A minibinder against a putative crotonase core protein

The starting design was a minibinder of 90 residues, modelled with one strand along the edge of a putative crotonase core protein from Botryosphaeriaceae and a long helix resting beside it. Every structure and binding effect described here was predicted by computer, and none was measured.

The target sequence: MQFTTVATILAGAAAVAAAPTPSTLQSFNVEGLKWSTTPSQTQVSFDFNDPNSGIKTNCYWSPVLIGGVYTCNNNDNVKYAFNDDMTQMSVAVTFPKGTLDDSDAYYIANGTAATAKTCQGTTAGQDCQGAPHIFLTINEIQGVA

The starting binder: SSSSEVSVTIRASKPGEVPVPAKIITLDPEPGKQLILHFKVGGGVFEMTFVVRKGEASEEDEEEEEELERKMRALMERMLKLMELLLAQQ

Backbone model:
């Protein structure tokens, strides 16, 4: 496909900006985010809920590594990652067909938020928790067809 | 993969919102097959990334090019609707 063709499509699509009745995208919900660091590893756990698709799952991993992307334990459609100091987290959800529209495309949405971490020292290292409820605003969507 | 695919990614940031941080979306574009556009809509700043992946090497095929154009147009129309939802998100 040539870039000239893409530019033509964009100009046509902008002209058809009549809005249908919109549905609303809701933030992802993370609850009970906590992690513990020892000399040998970091363990993390949280509960996840996506109101858009109805996905609910528990997510936990040991050890959590810098730059790692992890899949929630009982749902392959939910992946998560943290920044180096665990002050921010991201979650990506691959939506089941029909979640956003009736097309044959599939969609992946990403949301990111600060963890609002609070940490306490322990004999083995550190115990930390995020805000009791973290709302991850969806800021990126990919469609594939 | 033997079939051709198109993808459109929309990334949004709004004035006064927390900046859009690193993503974990798993599709990588092929080198030289990506177009990136930046624009403003309503008060949001958007980046669109368009990727075309051909499933099998084909030197010339007008029907394949027309099919890819139809796929891209349909996907872009759907993604523009989703952009409205990103702007209205709570």
């Amino acid at each position: 496909m040539q870039f000239t063709t893409v530019a033509t499509i964009l100009a046509g699509a902008a002209a058809v900006a009549a809005a249908p009745t919109p549905s609303t995208l809701q933030s992802f919900n993370v609850e009970g985010l906590k992690w513990s660091t020892t000399p040998s590893q970091t363990q993390v756990s949280f509960d996840f809920n996506d109101p858009n698709s109805g996905i609910k799952t528990n997510c936990y991993w040991s050890p959590v590594l810098i730059g790692g992307v992890y899949t929630c334990n009982n749902n392959d459609n939910v992946k998560y990652a943290f920044n180096d100091d665990m002050t921010q987290m991201s979650v990506a959800v691959t939506f089941p067909k029909g979640t956003l529209d009736d097309s044959d495309a599939y969609y992946i949405a990403n949301g990111t938020a600060a963890t609002a971490k609070t940490c306490q020292g322990t004999t083995a290292g550190q115990d930390c928790q995020g805000a009791p409820h973290i709302f991850l605003t969806i800021n990126e969507i990919q469609g594939v067809a | 993969s033997s079939s051709s695919e198109v993808s459109v990614t929309i990334r949004a940031s709004k004035p006064g919102e927390v900046p859009v941080p690193a993503k974990i979306i798993t599709l990588d574009p092929e080198p030289g097959k990506q177009l990136i556009l930046h624009f403003k809509v309503g008060g949001g700043v958007f980046e669109m990334t368009f990727v075309v992946r051909k499933g099998e090497a084909s030197e010339e095929d007008e029907e394949e090019e027309e099919e890819l154009e139809r796929k891209m147009r349909a996907l872009m129309e759907r993604m523009l609707k989703l952009m409205e939802l990103l702007l209205a998100q709570q």

The binder's first strand paired with the target's last, through backbone hydrogen bonds from binder Val6, Val8, Ile10 and Ala12 to target Ala145, Gly143, Ile141 and Asn139. Binder Leu35, Leu37 and Phe50 covered the target's N-terminal helix around Phe3, Val6 and Leu10. Along the binder's helix, Met76 met that same target helix, while Met79, Leu82 and Leu86 gathered around target Ile141. Each mutant was compared with the parent sequence, meaning the best design up to that point.

The first mutant changed Ala12 to Lys in the first strand and Leu86 to Ile near the end of the helix. It was superior by the score and became the parent sequence. Lys12 kept the backbone bond to target Asn139. Leu86 had touched target Leu25, Ile138 and Ile141, whereas isoleucine, which branches closer to the backbone, touched only Ile141. The pose shifted, bringing binder Ile10 against target Ile141 and Phe39 against target Leu10, while binder Ile24 lost several partners. The gain may have come from this reseating, but neither swap could be credited alone.

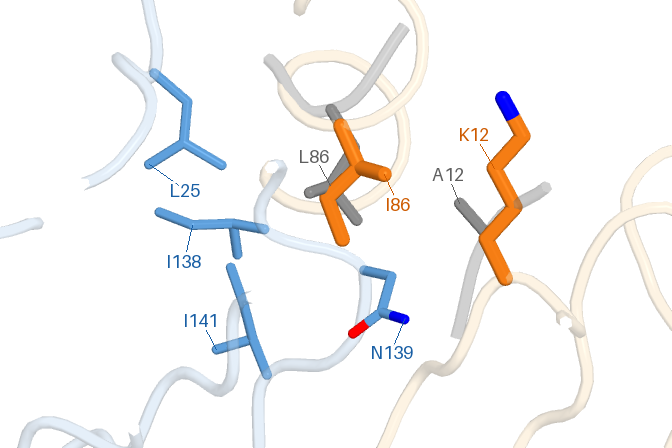
Leu86 to Ile and Ala12 to Lys, with old side chains in gray, new ones in orange, and target Leu25, Ile138, Asn139 and Ile141 in blue. Here and below, any dashes link polar atoms that lie close in one sampled model; some don't hold up in repeat predictions, and the text doesn't count them.

Next came Ser7 to Val, Leu27 to Pro and Ile36 to Thr, a combination predicted to be advantageous. On the pairing strand, Ser7 had reached only target Val144, and Val7 lay against Gln142 as well. Valine favors strands and offers a nonpolar surface, so it plausibly suited this spot. Pro27, in a loop, just grazed the target, and position 36 made no lasting contact. Binder Thr9 also gained a hydrogen bond to target Gln142. All three swaps were carried forward.

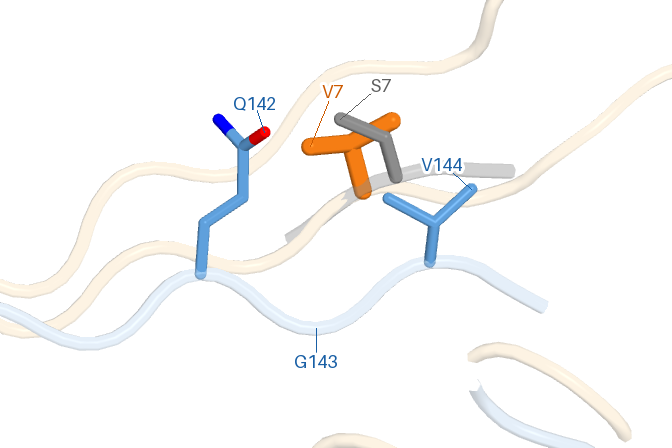
Ser7 to Val beside target Gln142, Gly143 and Val144.

Two loop swaps, Ser2 to Pro and Lys14 to Pro, were together expected to help, and both joined the parent sequence. The contacts did not explain this: neither position engaged the target before or after, and binder Thr9 lost its contact with target Glu140. Proline restricts the backbone, so stiffer loops were one possible reason.

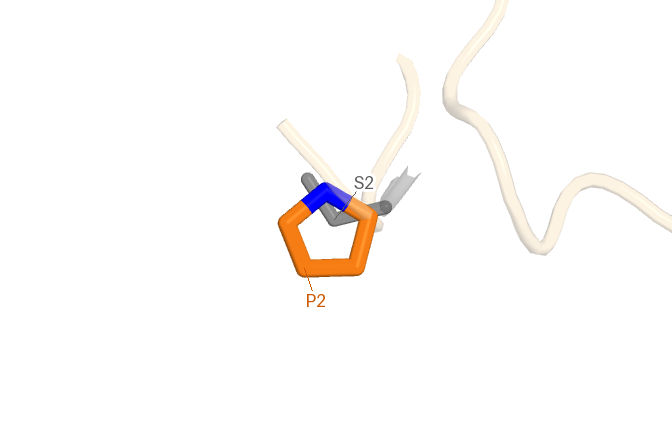
Ser2 to Pro, with no target residue near enough to be drawn.

Glu5 to Arg with Lys40 to Asp was inferior by the score. Glu5, at the start of the pairing strand, had rested on target Val144. The longer, oppositely charged arginine only brushed target Tyr106, Val144 and Ala145. Position 40, on the second strand, stayed clear of the target. A looser fit at the strand's end may have contributed, although either charge reversal could also have affected the binder itself.

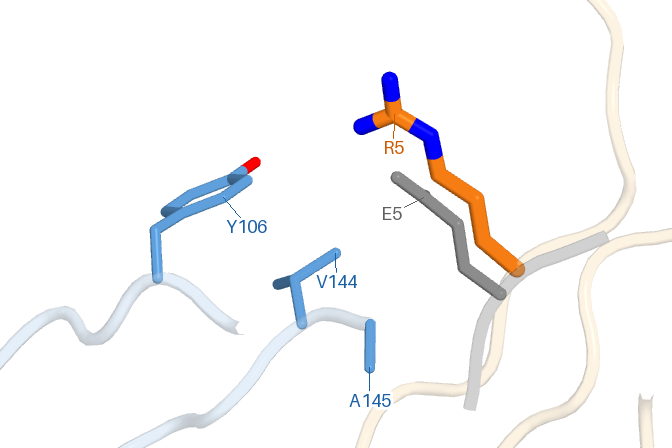
Glu5 to Arg near target Tyr106, Val144 and Ala145.

Pairing Glu5 to Arg with Arg53 to Glu was predicted to be damaging. This time Arg5 held on to target Val144, so losing that contact could not be a general explanation. On the third strand, Arg53 had lightly touched target Tyr106, Gln142 and Val144, and the shorter glutamate gave up even that.

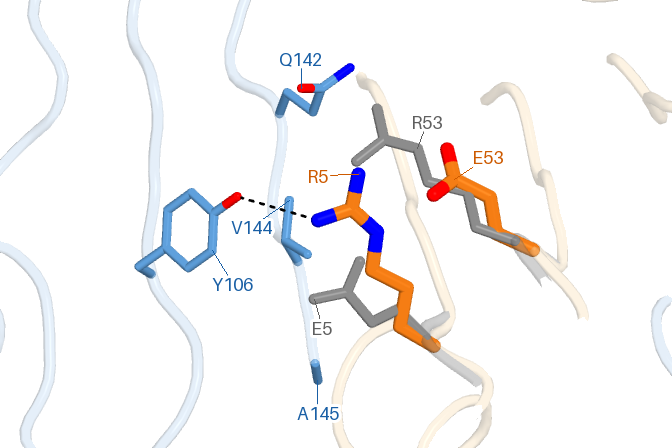
Glu5 to Arg and Arg53 to Glu, with target Tyr106, Gln142, Val144 and Ala145.

The mutant carrying Glu5 to Arg and Leu80 to Glu was expected to hurt binding. Helix residue Leu80 had sat against target Ala13, whereas glutamate merely skimmed target Leu10. Arg5 made only glancing contacts, and the pose moved. A charged group was probably a poor partner for this nonpolar face of the target's helix.

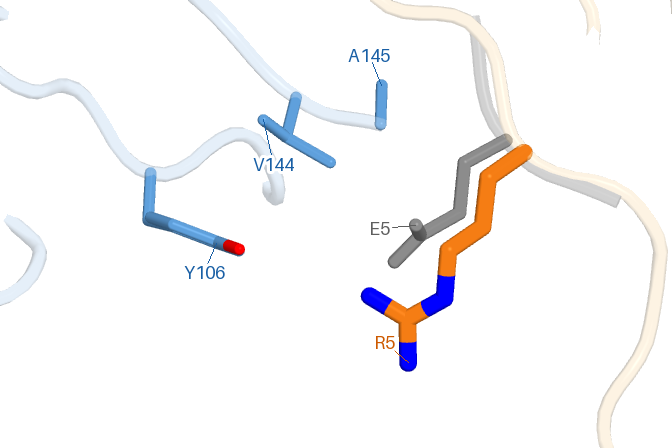
Glu5 to Arg, shown with target Tyr106, Val144 and Ala145.

With Glu5 to Arg and Leu87 to Ala, the design was inferior by the score. Arg5 stayed on target Val144, and position 87 had no stable contact in either form. Just beyond it, however, binder Gln89 and Gln90 lost their hydrogen bonds to the target loop containing Leu25 and Ser27. Trimming the leucine may have loosened the binder's tail.

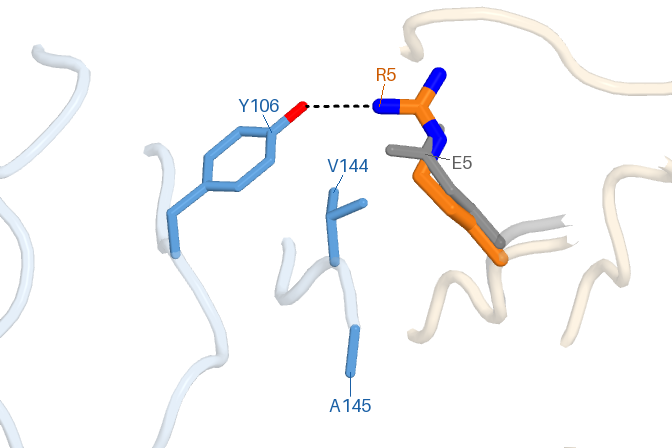
Target Tyr106, Val144 and Ala145 around the Glu5 to Arg swap.

Glu5 to His, together with Val20 to Thr, was predicted to be damaging. Histidine lay on target Val144 as glutamate had, and loop position 20 remained out of contact. Binder Met76 and Leu80 even gained contacts with the target's helix, so the interface offered no clear explanation. Like arginine, histidine removed a negative charge from position 5, which may have mattered.

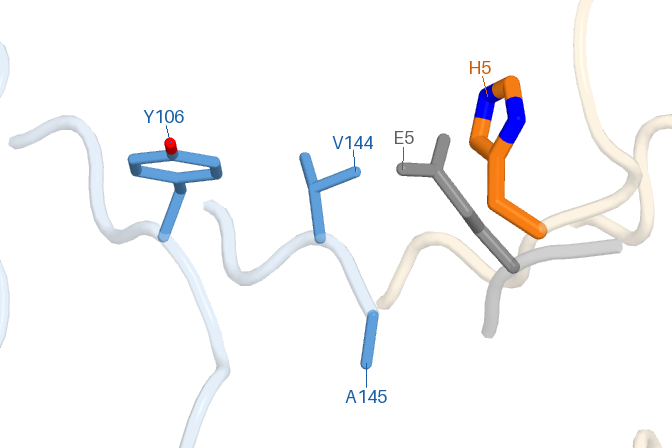
Glu5 to His beside target Tyr106, Val144 and Ala145.

The next mutant combined Val8 to Ser with Met79 to Lys. It was far inferior by the score, and the model could not place it on the target with confidence. In the parent sequence, Val8 bonded through its backbone to target Gly143, while Met79 nestled among target Tyr107, Ile141, Gln142 and Gly143. Serine supports a strand less well than valine, and lysine would bring a charge into a largely nonpolar site. Either could have undone the interface.

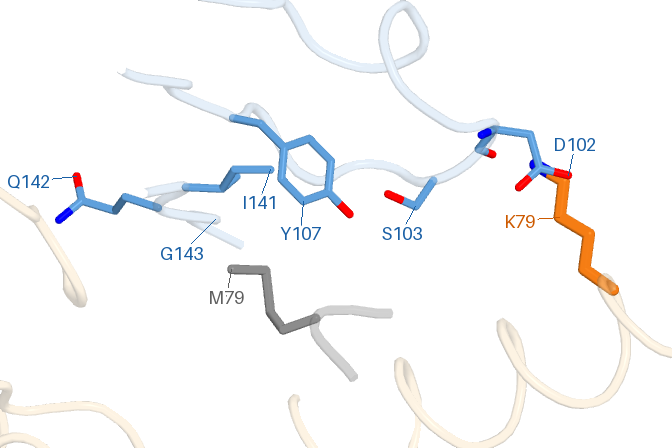
Met79 to Lys laid onto the parent sequence's pose, among target Asp102, Ser103, Tyr107, Ile141, Gln142 and Gly143.

Changing Leu35 to Ile and Phe50 to Pro was expected to hurt. From the second and third strands, Leu35 had covered target Phe3 and Val6, and Phe50 had covered that same valine. Neither replacement kept a lasting contact. The pose shifted, and the pairing strand lost some of its packing too. Proline lacks both the aromatic ring and the backbone NH that a sheet uses, so it may have distorted this surface.

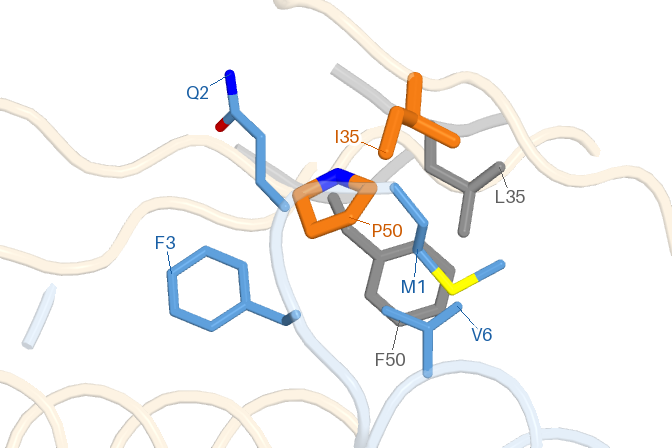
Leu35 to Ile and Phe50 to Pro, with target Met1, Gln2, Phe3 and Val6.

A triple mutant, Glu5 to Arg, Glu60 to Leu and Leu80 to Glu, was inferior by the score. Arg5 retained target Val144, and Leu60, in a loop, made a faint new contact with target Met1. Glu80 had no steady partner, so the leucine's contact with target Ala13 was again missing, a plausible part of the cost.

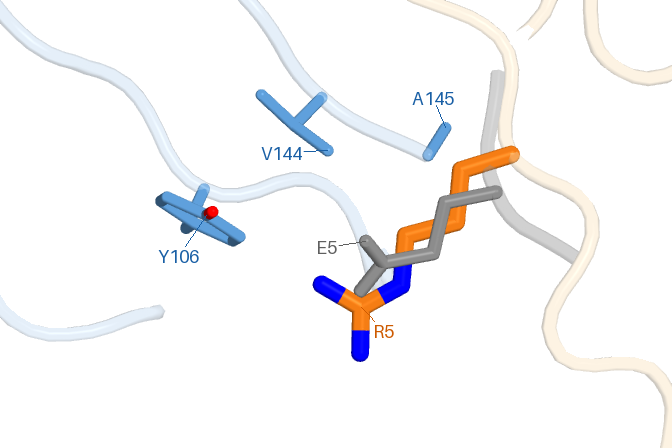
Glu5 to Arg against target Tyr106, Val144 and Ala145.

Leu35 to Gln with Leu80 to Arg was predicted to be damaging. Both leucines had faced the target's N-terminal helix, both polar replacements lost touch with it, and the pose changed. Position 80 had now lost target Ala13 with either sign of charge, suggesting that nonpolar character was what suited it.

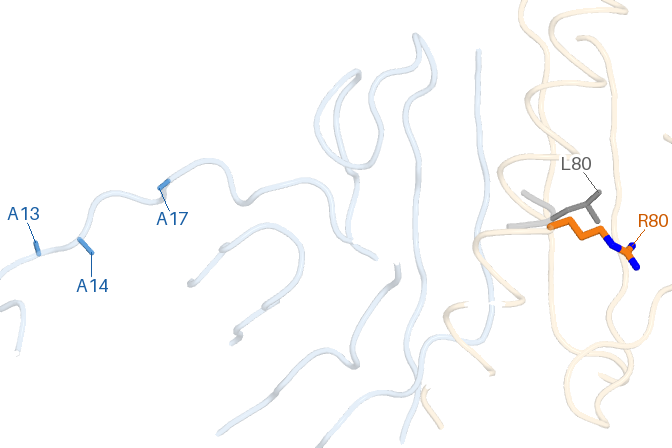
Leu80 to Arg near target Ala13, Ala14 and Ala17.

Val41 to Ala, Gly44 to Ser and Glu65 to Leu were together predicted to be tolerated, scoring about level with the parent sequence, which was kept. These positions, on the second strand, third strand and helix, made no persistent target contact before or after. That probably explained the indifference, although binder Gln90 did lose a backbone bond to target Ser27.

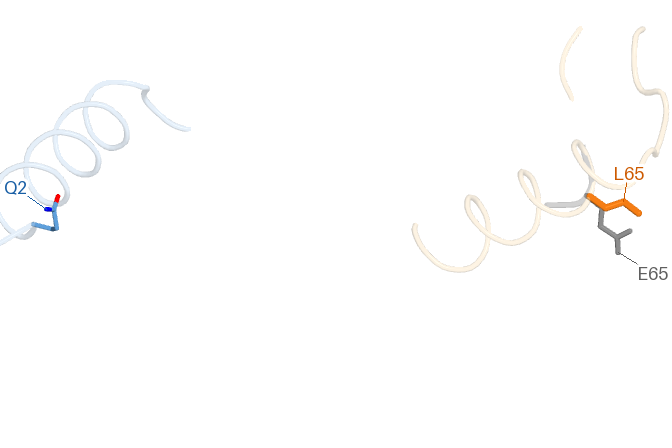
Glu65 to Leu near target Gln2.

Glu5 to Ile and Val8 to Glu, both on the pairing strand, were expected to hurt severely. No reliable pose emerged to compare with the old contacts, Glu5 on target Val144 and Val8 bonded to target Gly143. This was the second such result with a polar residue at position 8. Glutamate could make the same backbone bond in principle, so the valine side chain may have been needed to hold the strand in shape. Both mutants carried another swap, leaving that an inference.

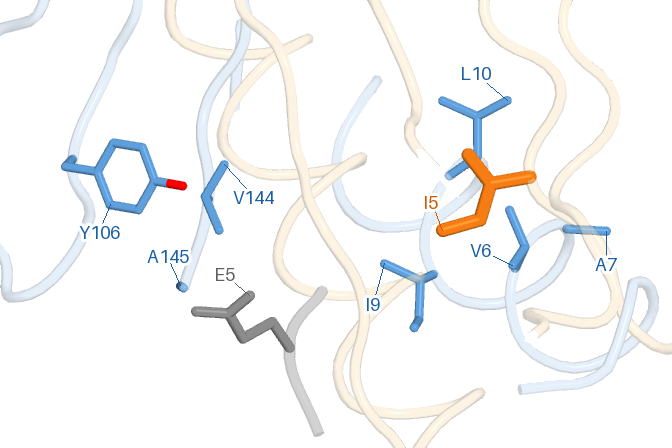
Glu5 to Ile laid onto the parent sequence's pose, with target Val6, Ala7, Ile9, Leu10, Tyr106, Val144 and Ala145.

Then came Lys12 to Thr, Leu35 to Ile and Arg53 to Asp, which proved far inferior by the score. Thr12 preserved the backbone bond and packing with target Asn139. Ile35 kept target Phe3 but lost target Val6, and Asp53 dropped the arginine's light contacts. Binder Glu5, Val6 and Thr9 also lost packing against the target's strand. Several small losses may have added up, though they did not clearly account for so large a fall.

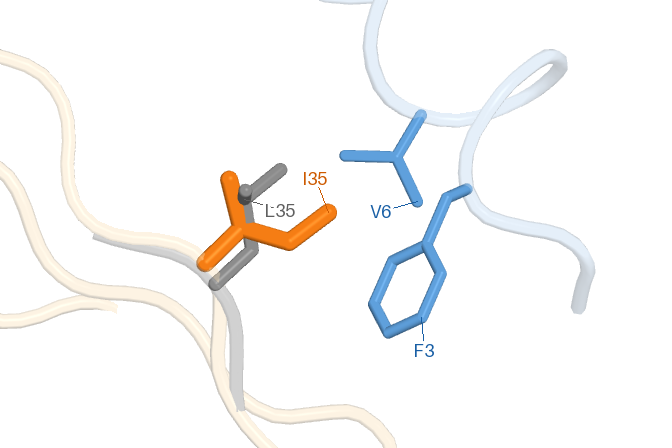
Leu35 to Ile beside target Phe3 and Val6.

Val7 to Ser, Lys12 to Ala and Ile86 to Leu restored three starting residues, and this was predicted to be highly damaging. Ser7 lost target Gln142, while Ala12 kept its hold on target Asn139. Leu86 regained target Leu25 and Ile138, but binder Ile10 came off target Ile141, and Gln89 and Gln90 lost hydrogen bonds to the target loop. The three replaced residues evidently mattered as a group, and wider contact at position 86 was no guarantee of better predicted binding.

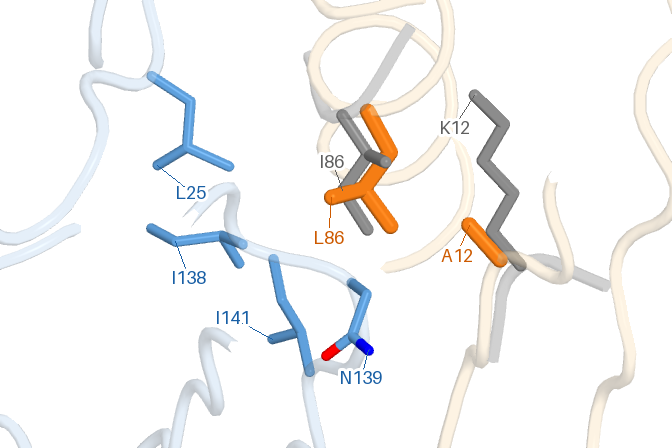
Ile86 to Leu and Lys12 to Ala, with target Leu25, Ile138, Asn139 and Ile141.

Leu35 to Gln, Val52 to Ile and Glu56 to Asp made a mutant that was expected to hurt binding. Gln35 still touched target Phe3 but, like every replacement for this leucine, missed target Val6. On the third strand, Ile52 lost the valine's contact with target Met1, while loop position 56 stayed uninvolved. A poorer fit over the target's helix was a likely contributor.

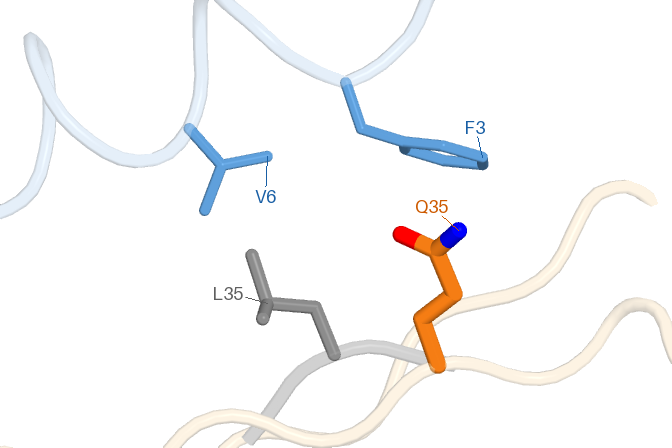
Leu35 to Gln beside target Phe3 and Val6.

The best design overall was therefore the third mutant, far superior to the start by the score and with a confidently predicted interface. It carried Ser2 to Pro, Ser7 to Val, Ala12 to Lys, Lys14 to Pro, Leu27 to Pro, Ile36 to Thr and Leu86 to Ile.

Its sequence: SPSSEVVVTIRKSPPGEVPVPAKIITPDPEPGKQLTLHFKVGGGVFEMTFVVRKGEASEEDEEEEEELERKMRALMERMLKLMELILAQQ

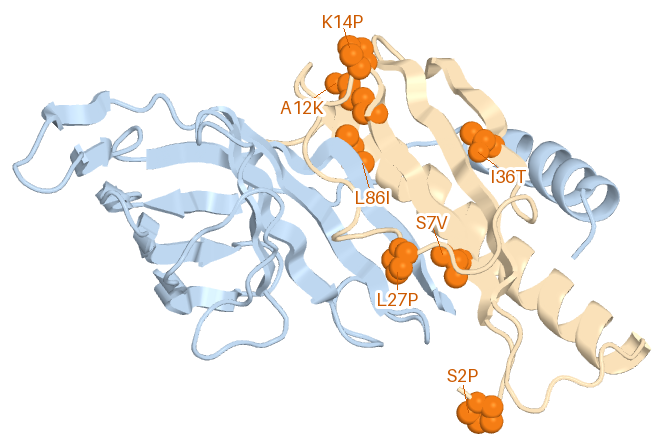
The final complex, with the target in pale blue, the binder in pale orange, and side chains that differ from the start as orange spheres.

What the predictions favored against this target was, first, a well-formed strand paired with target Asn139 through Ala145. In the binder that meant branched nonpolar residues at Val6, Val7, Val8 and Ile10, with Thr9 hydrogen bonding to target Gln142 and with Glu5 and Lys12 at the ends. Second, they favored a nonpolar cover for the target's N-terminal helix, supplied by binder Leu35, Leu37, Phe50, Val52, Met76 and Leu80. Third, they favored nonpolar binder residues Met79, Leu82 and Ile86 around target Ile141. Polar groups belonged at the rim, where binder Arg78 formed salt bridges with target Asp101 and Asp102, and Gln89 and Gln90 bonded to the target loop around Ser27.

The predictions argued against polar or charged residues at binder positions 8, 35, 79 and 80, isoleucine at 35, proline at 50, an acid at 53, and the replacements tried for Glu5. Because every swap came with others, these preferences were inferences, firmest where different mutants pointed the same way.